The target is the ribonuclease P protein component from Bacillota.

Target sequence: MKLYHSICENRDFRRLYTRGKSVVGRTLVTYAGRNREGCVRIGITTGKKVGNAVLRNRSRRIIREAFRTLAPRIKKGTDLIFVARTKTAYIKSTELLPEMEKQLRKIGVINFEKEG

Starting nanobody, numbered sequentially along the chain: QVQLVESGGGLVQTGGSLRLSCAASGRTADVYGSGWFRQAPGKEREFVSSILSFIDFPFYANSVKGRFTISRDNAKNTVYLQMNSLKAEDTAVYYCAASKSPRAIEPDENEYAYWGQGTQVTVSS

Structure prediction before any mutation:
Amino acid sequence: MKLYHSICENRDFRRLYTRGKSVVGRTLVTYAGRNREGCVRIGITTGKKVGNAVLRNRSRRIIREAFRTLAPRIKKGTDLIFVARTKTAYIKSTELLPEMEKQLRKIGVINFEKEG
Amino acid sequence: QVQLVESGGGLVQTGGSLRLSCAASGRTADVYGSGWFRQAPGKEREFVSSILSFIDFPFYANSVKGRFTISRDNAKNTVYLQMNSLKAEDTAVYYCAASKSPRAIEPDENEYAYWGQGTQVTVSS
Repeated sequence: MKLYHSICENRDFRRLYTRGKSVVGRTLVTYAGRNREGCVRIGITTGKKVGNAVLRNRSRRIIREAFRTLAPRIKKGTDLIFVARTKTAYIKSTELLPEMEKQLRKIGVINFEKEG
Repeated sequence: QVQLVESGGGLVQTGGSLRLSCAASGRTADVYGSGWFRQAPGKEREFVSSILSFIDFPFYANSVKGRFTISRDNAKNTVYLQMNSLKAEDTAVYYCAASKSPRAIEPDENEYAYWGQGTQVTVSS
């Protein structure tokens, strides 16, 4: 059981940046593509514009926490890259969650909510 | 609604350096990609380099890797192309281009919505 794995290869990041579907928001950018692994893989990118190491690490944690809630609903065989924006570190993961879900719905990689 | 103005072109000897600038103005909020293309006399326009505004992942044509460096100053809405070790083959009109796509756009000039007027770079021996 893991619900998702990390994207580790630079070539996979490059592929998603160049050929993936994408959605831009104020606090998050999402890239998505298919993989042949049959699992869900994610990467999280924080560029220089996000700030120092503290702000970059905070942005990563906020994104990871929001994604953990949505992970069970991601279609298998999906690669995702989440990119922090400058404002990402200044919101709570509970505030990022609806934006992330909206972006994932636009891309079409998220299943309907689970009903108990 | 976005205007791009190139500067920094000129005449330089083989082995020399130039730095091109591309200043963007107007409605730049949804411009996410910037790139440089060039066109030599009698040739088709070709991709040189590109960069996105929110990730540190520049792209280069193979012919310029290791010699050219693209960078961006977001506060000035300006993209730079540092060209070192210039060769006669680098002689061309260099065009700045801007994209509304958040994807990194390597060779497909059709993805660029805005173009500058071009600046001449001439490399002589």

All structures and binding outcomes here are computational predictions, not assay results.

Q: Binder Pro102, in CDR3, rests against target Ser22 and Val24 and makes a backbone hydrogen bond to Tyr31. How would P102Q change the interaction?

A: It would greatly weaken predicted binding, so the starting design remains the template, the best so far. The variant cannot be placed reliably on the target. Proline's rigid ring may hold the loop in shape against this strand surface.

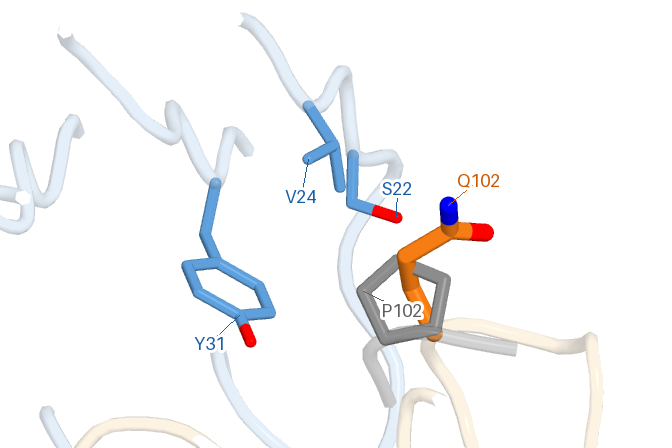
P102Q is overlaid on the earlier pose by target Ser22, Val24 and Tyr31, with the old side chain gray, the new orange and target residues blue. Each close-up shows one of several predicted models, with close polar atoms joined by dashes; the text goes by what most predictions agree on, which may be fewer bonds.

Q: In CDR2, the Ser53 backbone hydrogen-bonds to target Lys49, and Phe54 lies against target Val29 and Tyr31. Would swapping the template for S53K/F54Y improve our hit?

A: No, a large predicted setback, with no dependable binding mode. Lysine might repel target Lys49, or the added hydroxyl might suit the hydrophobic patch poorly; this step cannot separate them.

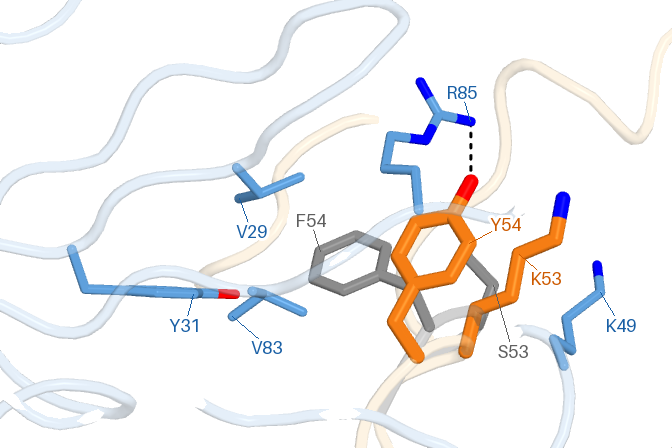
S53K/F54Y is shown with target Val29, Tyr31 and Lys49.

Q: Binder Phe57, in CDR2, contacts target Asn10, Arg14 and Tyr17, while CDR3's Arg103 skims the target around Thr18. Does F57E/R103I improve recognition?

A: No, predicted recognition worsens sharply, and no convincing complex emerges. Losing either the aromatic ring or arginine's polar head could be responsible.

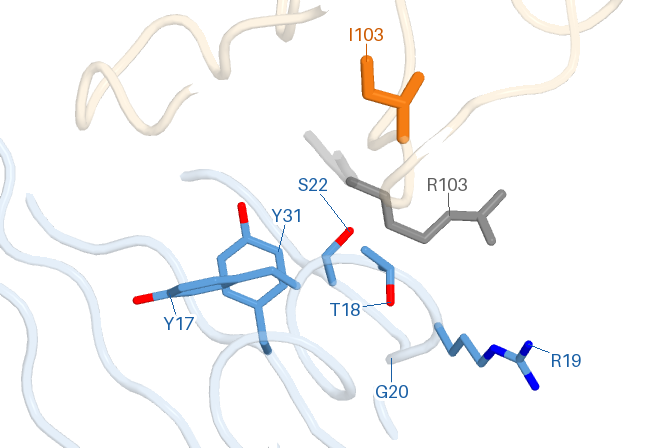
R103I is overlaid on the earlier pose near target Tyr17, Thr18 and Arg19.

Q: Ala29, in CDR1, has no stable contact, and CDR2's Ile55 meets target Tyr17 and Val83. How would A29D/I55V change the interaction?

A: It would strengthen it in the model, and this becomes the template. Val55 keeps both partners and adds target Thr45, while binder Leu52 reaches target Tyr17. Asp29 remains unengaged. The smaller valine may seat more snugly, though neither substitution is tested alone.

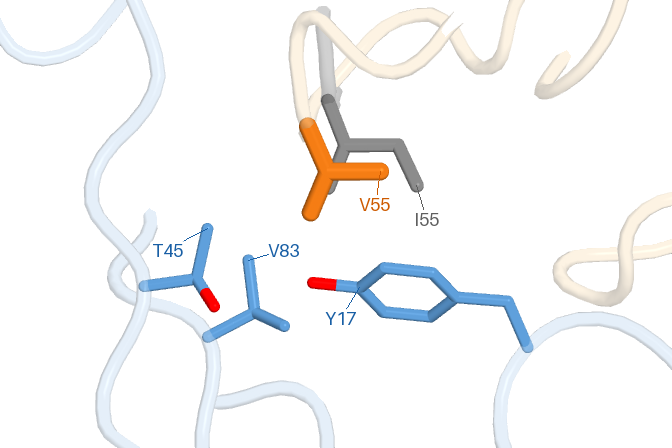
I55V is shown among target Tyr17, Thr45 and Val83.

Q: Pro58, in CDR2, only grazes target Arg14. Would adopting P58R improve our hit?

A: No, a predicted setback. Arg58 also only grazes Arg14. Binder Phe54 gains target Arg85, but Asp56 loses its hydrogen bond to the target's Lys48 backbone, and Phe57 loses target Asn10. Proline probably helps position its neighbours.

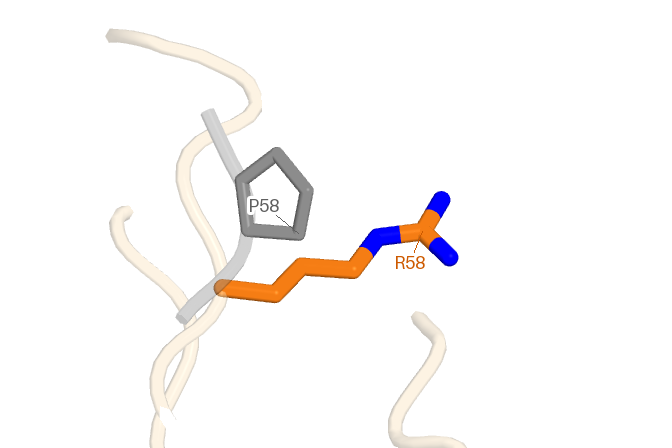
The P58R site is shown in close-up.

Q: Binder Phe57 still meets target Asn10, Arg14 and Tyr17, and Pro102 meets target Val24 and Tyr31. Does F57L/P102E improve recognition?

A: No, computed recognition is far worse, and the binder's placement is uncertain. Losing proline may suffice, as P102Q suggests, but leucine also offers the target helix less surface than phenylalanine.

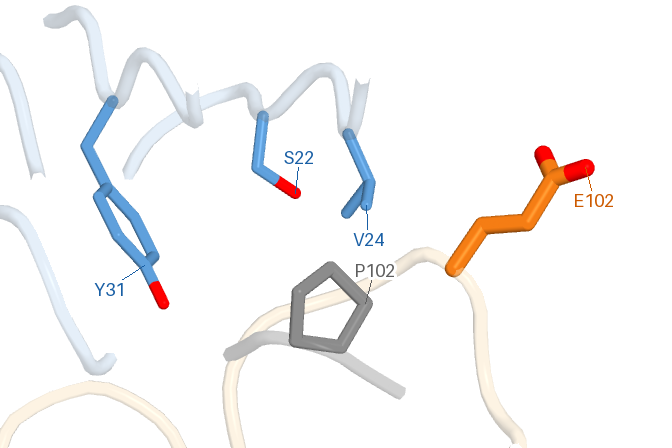
P102E is overlaid on the earlier pose beside target Ser22, Val24 and Tyr31.

Q: In CDR3, Pro102 engages target Val24 and Tyr31, while Ala104 touches target Tyr17 and Thr18 and bonds backbone to backbone with Tyr17. How would P102L/A104L change the interaction?

A: It is predicted to weaken it greatly. Leu102 retains target Val24 and Leu104 retains target Thr18, but the hydrogen bonds disappear, and binder Phe59 leaves Thr18. The loop seems to slip out of alignment, plausibly through losing proline.

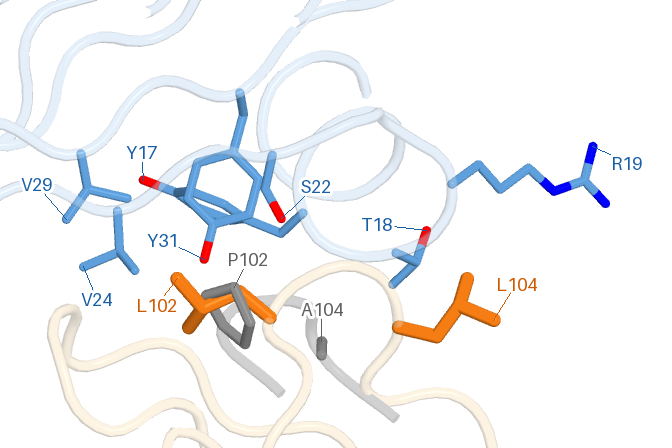
P102L/A104L is shown with target Tyr17, Thr18, Val24 and Tyr31.

Q: Ile105, in CDR3, makes no lasting contact with the target. Would switching to I105G improve our hit?

A: Yes, a predicted improvement, and it is carried forward. Glycine makes no lasting contact either, but binder Arg103 settles against target Thr18 as Leu52 leaves target Tyr17. Glycine's backbone freedom may let the loop lie more comfortably.

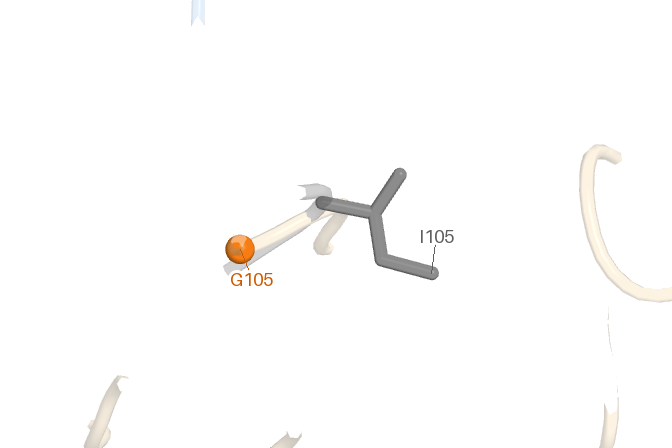
The I105G site is shown in close-up.

Q: In CDR2, Phe57 now covers target Asn10, Phe13, Arg14 and Tyr17, and Phe59 covers target Arg14 and Thr18. Does F57R/F59Y improve recognition?

A: No, modelled recognition worsens. Tyr59 keeps the same partners. Arg57 hydrogen-bonds to target Asn10 and retains Tyr17, but loses Phe13 and Arg14. A polar bond apparently cannot replace a broad ring on this helix, although the tyrosine may share the blame.

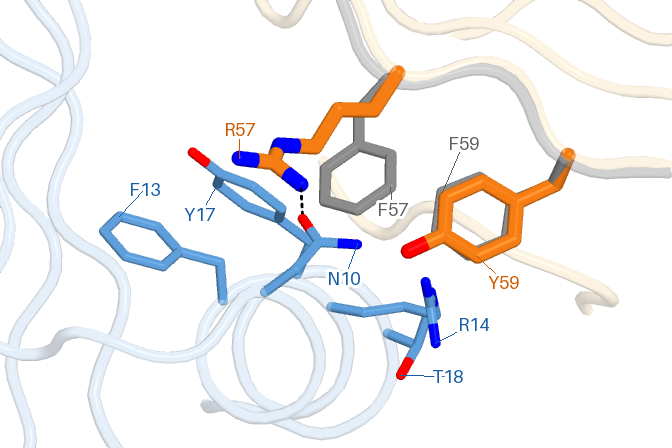
F57R/F59Y is shown against target Asn10, Phe13, Arg14, Tyr17 and Thr18.

Q: Binder Ala104 touches target Tyr17 and bonds to its backbone; Asp108, also in CDR3, has no regular partner. How would A104L/D108R change the interaction?

A: It would strengthen predicted binding, and both substitutions enter the template. Leu104 keeps alanine's contacts and adds target Thr18, while Arg108 finds no steady partner. With binder Pro102 intact, leucine seems able to add nonpolar surface without breaking the backbone bond, but either substitution could supply the gain.

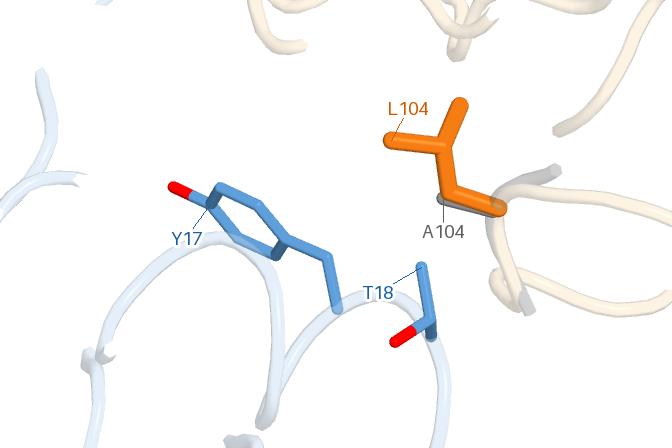
A104L is shown beside target Tyr17 and Thr18.

Q: Binder Phe54 sits on target Val29, Tyr31 and Val83, whereas CDR3's Tyr112 has no consistent contact. Would moving to F54L/Y112W improve our hit?

A: No, a computed setback. Leu54 holds target Val29 and reaches Arg85, but gives up Tyr31 and Val83. Binder Trp112 stays unengaged. Elsewhere, Leu52 gains target Tyr17 and Arg103 gains target Arg19, while Leu104 loses its packing. Poorer coverage of the target's strands is a likely cost.

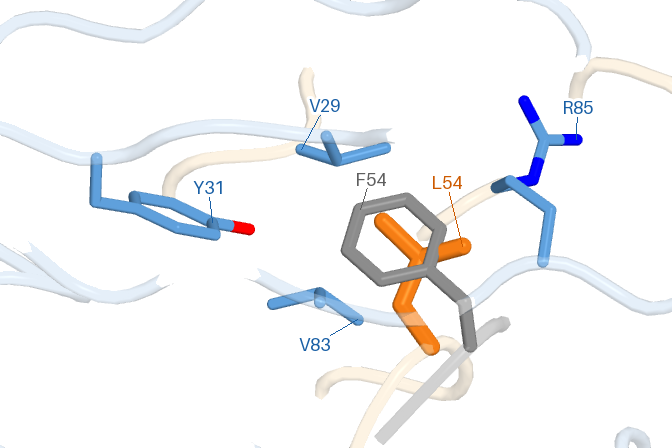
F54L is shown with target Val29, Tyr31, Val83 and Arg85.

Q: The template's Phe54 still spans target Val29, Tyr31 and Val83. Does F54L alone improve recognition?

A: No, predicted recognition worsens. Leu54 keeps only target Val29. Binder Leu52 gains target Tyr17, but framework Arg72 approaches the similarly positive target Lys49. This substitution is enough to hurt, probably because leucine cannot span the patch as a flat ring does.

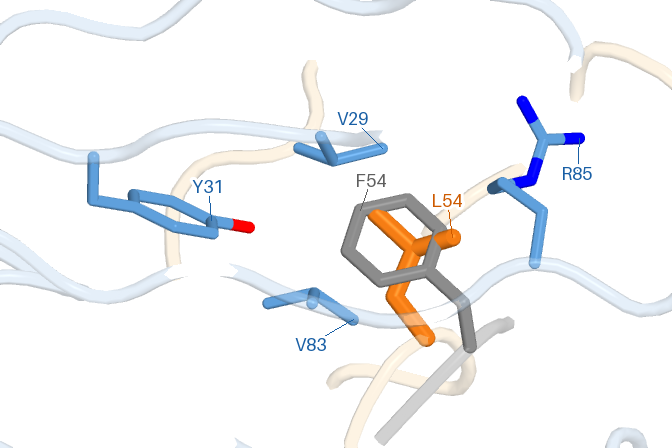
F54L alone is shown with target Val29, Tyr31, Val83 and Arg85.

Q: Binder Pro102 engages target Val24 and Tyr31, and Arg103 leans on target Thr18 and hydrogen-bonds to its backbone. How would P102L/R103H change the interaction?

A: It would weaken it severely in the model. Leu102 keeps the bond to target Tyr31 and touches Ser22, Val24, Val29 and Tyr31. His103 bonds to the target's Gly20 backbone instead, and Leu52 gains target Tyr17. However, binder Leu104 loses its packing and its backbone bond. The new contacts seem to come at the expense of the loop's hold on the helix.

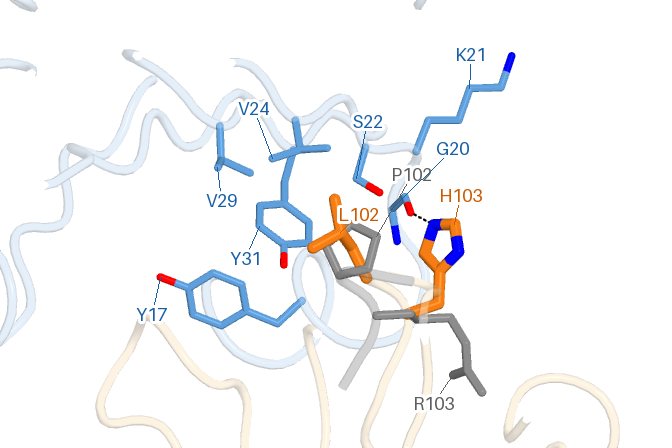
P102L/R103H is shown with target Tyr17, Gly20, Val24 and Tyr31.

Q: Tyr32, in CDR1, rests on target Val24, and binder Phe54 on target Val29, Tyr31 and Val83. Would trading the template for Y32N/F54V improve our hit?

A: No, a major predicted setback. Asn32 still meets target Val24, but Val54 reaches only target Val83. Binder Pro102 gains packing against target Tyr31, and Arg72 nears the like charge of target Lys49. Removing both rings probably leaves hydrophobic surface poorly covered.

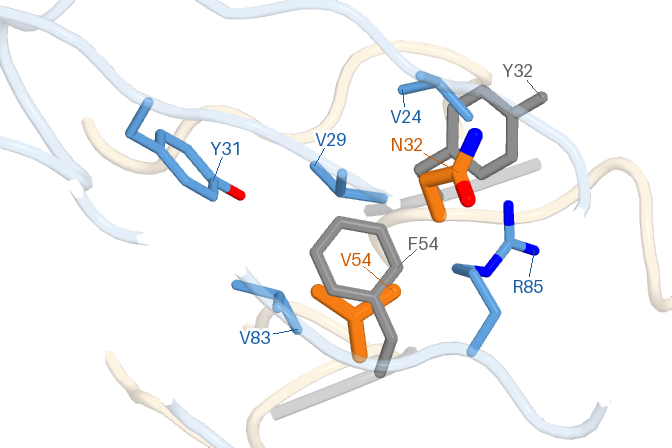
Y32N/F54V is shown with target Val24, Val29, Tyr31 and Val83.

Q: Binder Arg103 lies against target Thr18 and bonds to its backbone. Does R103K improve recognition?

A: No, computed recognition falls steeply. Lysine merely brushes that region, and binder Leu104 loses target Thr18, although Leu52 gains target Tyr17. Charge is unchanged, so the reach and hydrogen-bonding geometry of arginine's guanidinium group probably matter.

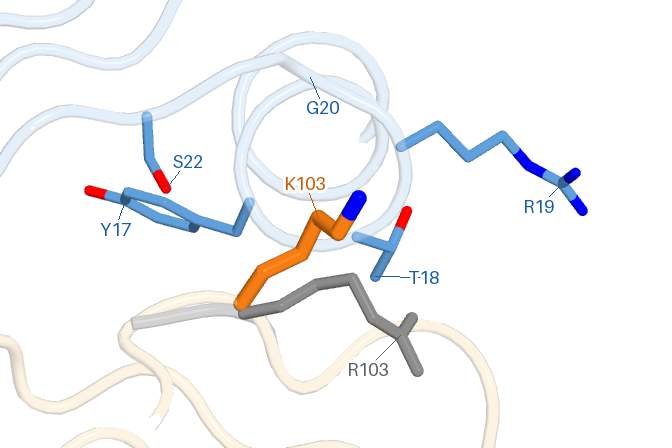
R103K is shown near target Tyr17, Thr18, Arg19 and Gly20.

Q: Binder Ser53 now only brushes target Lys49. How would S53L change the interaction?

A: It would strengthen predicted binding, and it is kept. Leu53 has no stable contact itself. Binder Leu52 gains target Tyr17, Phe54 trades target Tyr31 for Arg85, and Asp56 releases target Lys48. CDR2 may settle differently, but the contacts do not clearly explain the gain.

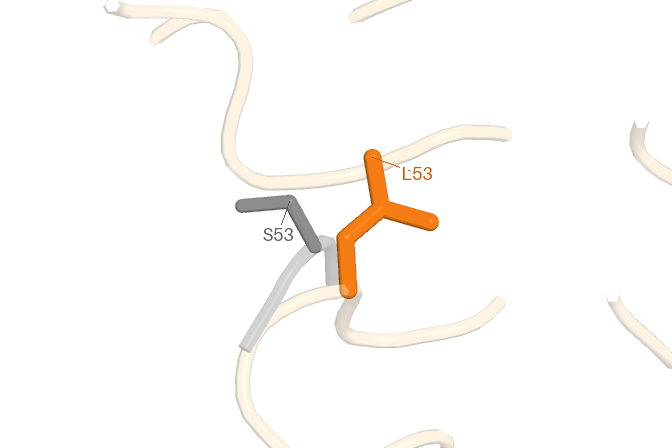
The S53L site is shown in close-up.

The best design overall carries A29D/S53L/I55V/A104L/I105G/D108R. It is predicted to bind far better than the starting nanobody, with a confidently modelled interface.

Final sequence: QVQLVESGGGLVQTGGSLRLSCAASGRTDDVYGSGWFRQAPGKEREFVSSILLFVDFPFYANSVKGRFTISRDNAKNTVYLQMNSLKAEDTAVYYCAASKSPRLGEPRENEYAYWGQGTQVTVSS

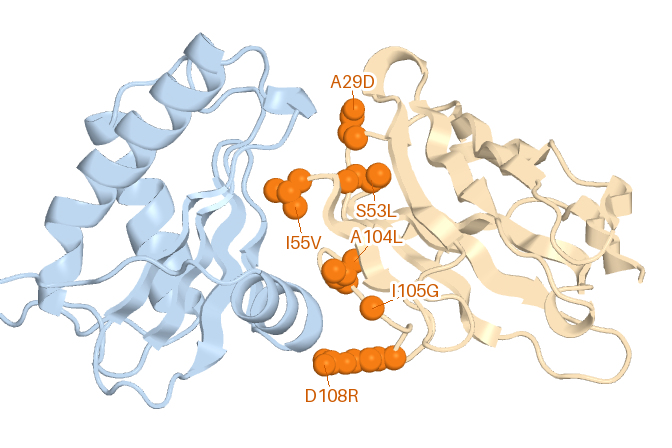
The whole final complex is shown with the target pale blue, the binder pale orange and the substituted side chains as orange spheres.

The predictions favor a binder that covers two neighbouring target surfaces. On the strands, they favor aromatic Phe54 over target Val24, Val29 and Val83, with Tyr32 and rigid Pro102 beside target Val24. Compact Val55 bridges target Val83 and Tyr17. On the helix from target Asn10 to Thr18, the binder's Phe57 and Phe59 supply broad rings, while Arg103 and Leu104 combine packing with hydrogen bonds to the target backbone. In the final model, binder Arg108 also bonds to the backbone of target Thr18.

Binder Leu53 and Gly105 are favored despite lacking steady contacts, perhaps through loop shape. The predictions discourage replacing binder Pro58 or Pro102, shrinking Phe54, or exchanging Arg103 even for lysine. Every variant lacking Phe57 also fares worse, though each carries a second substitution.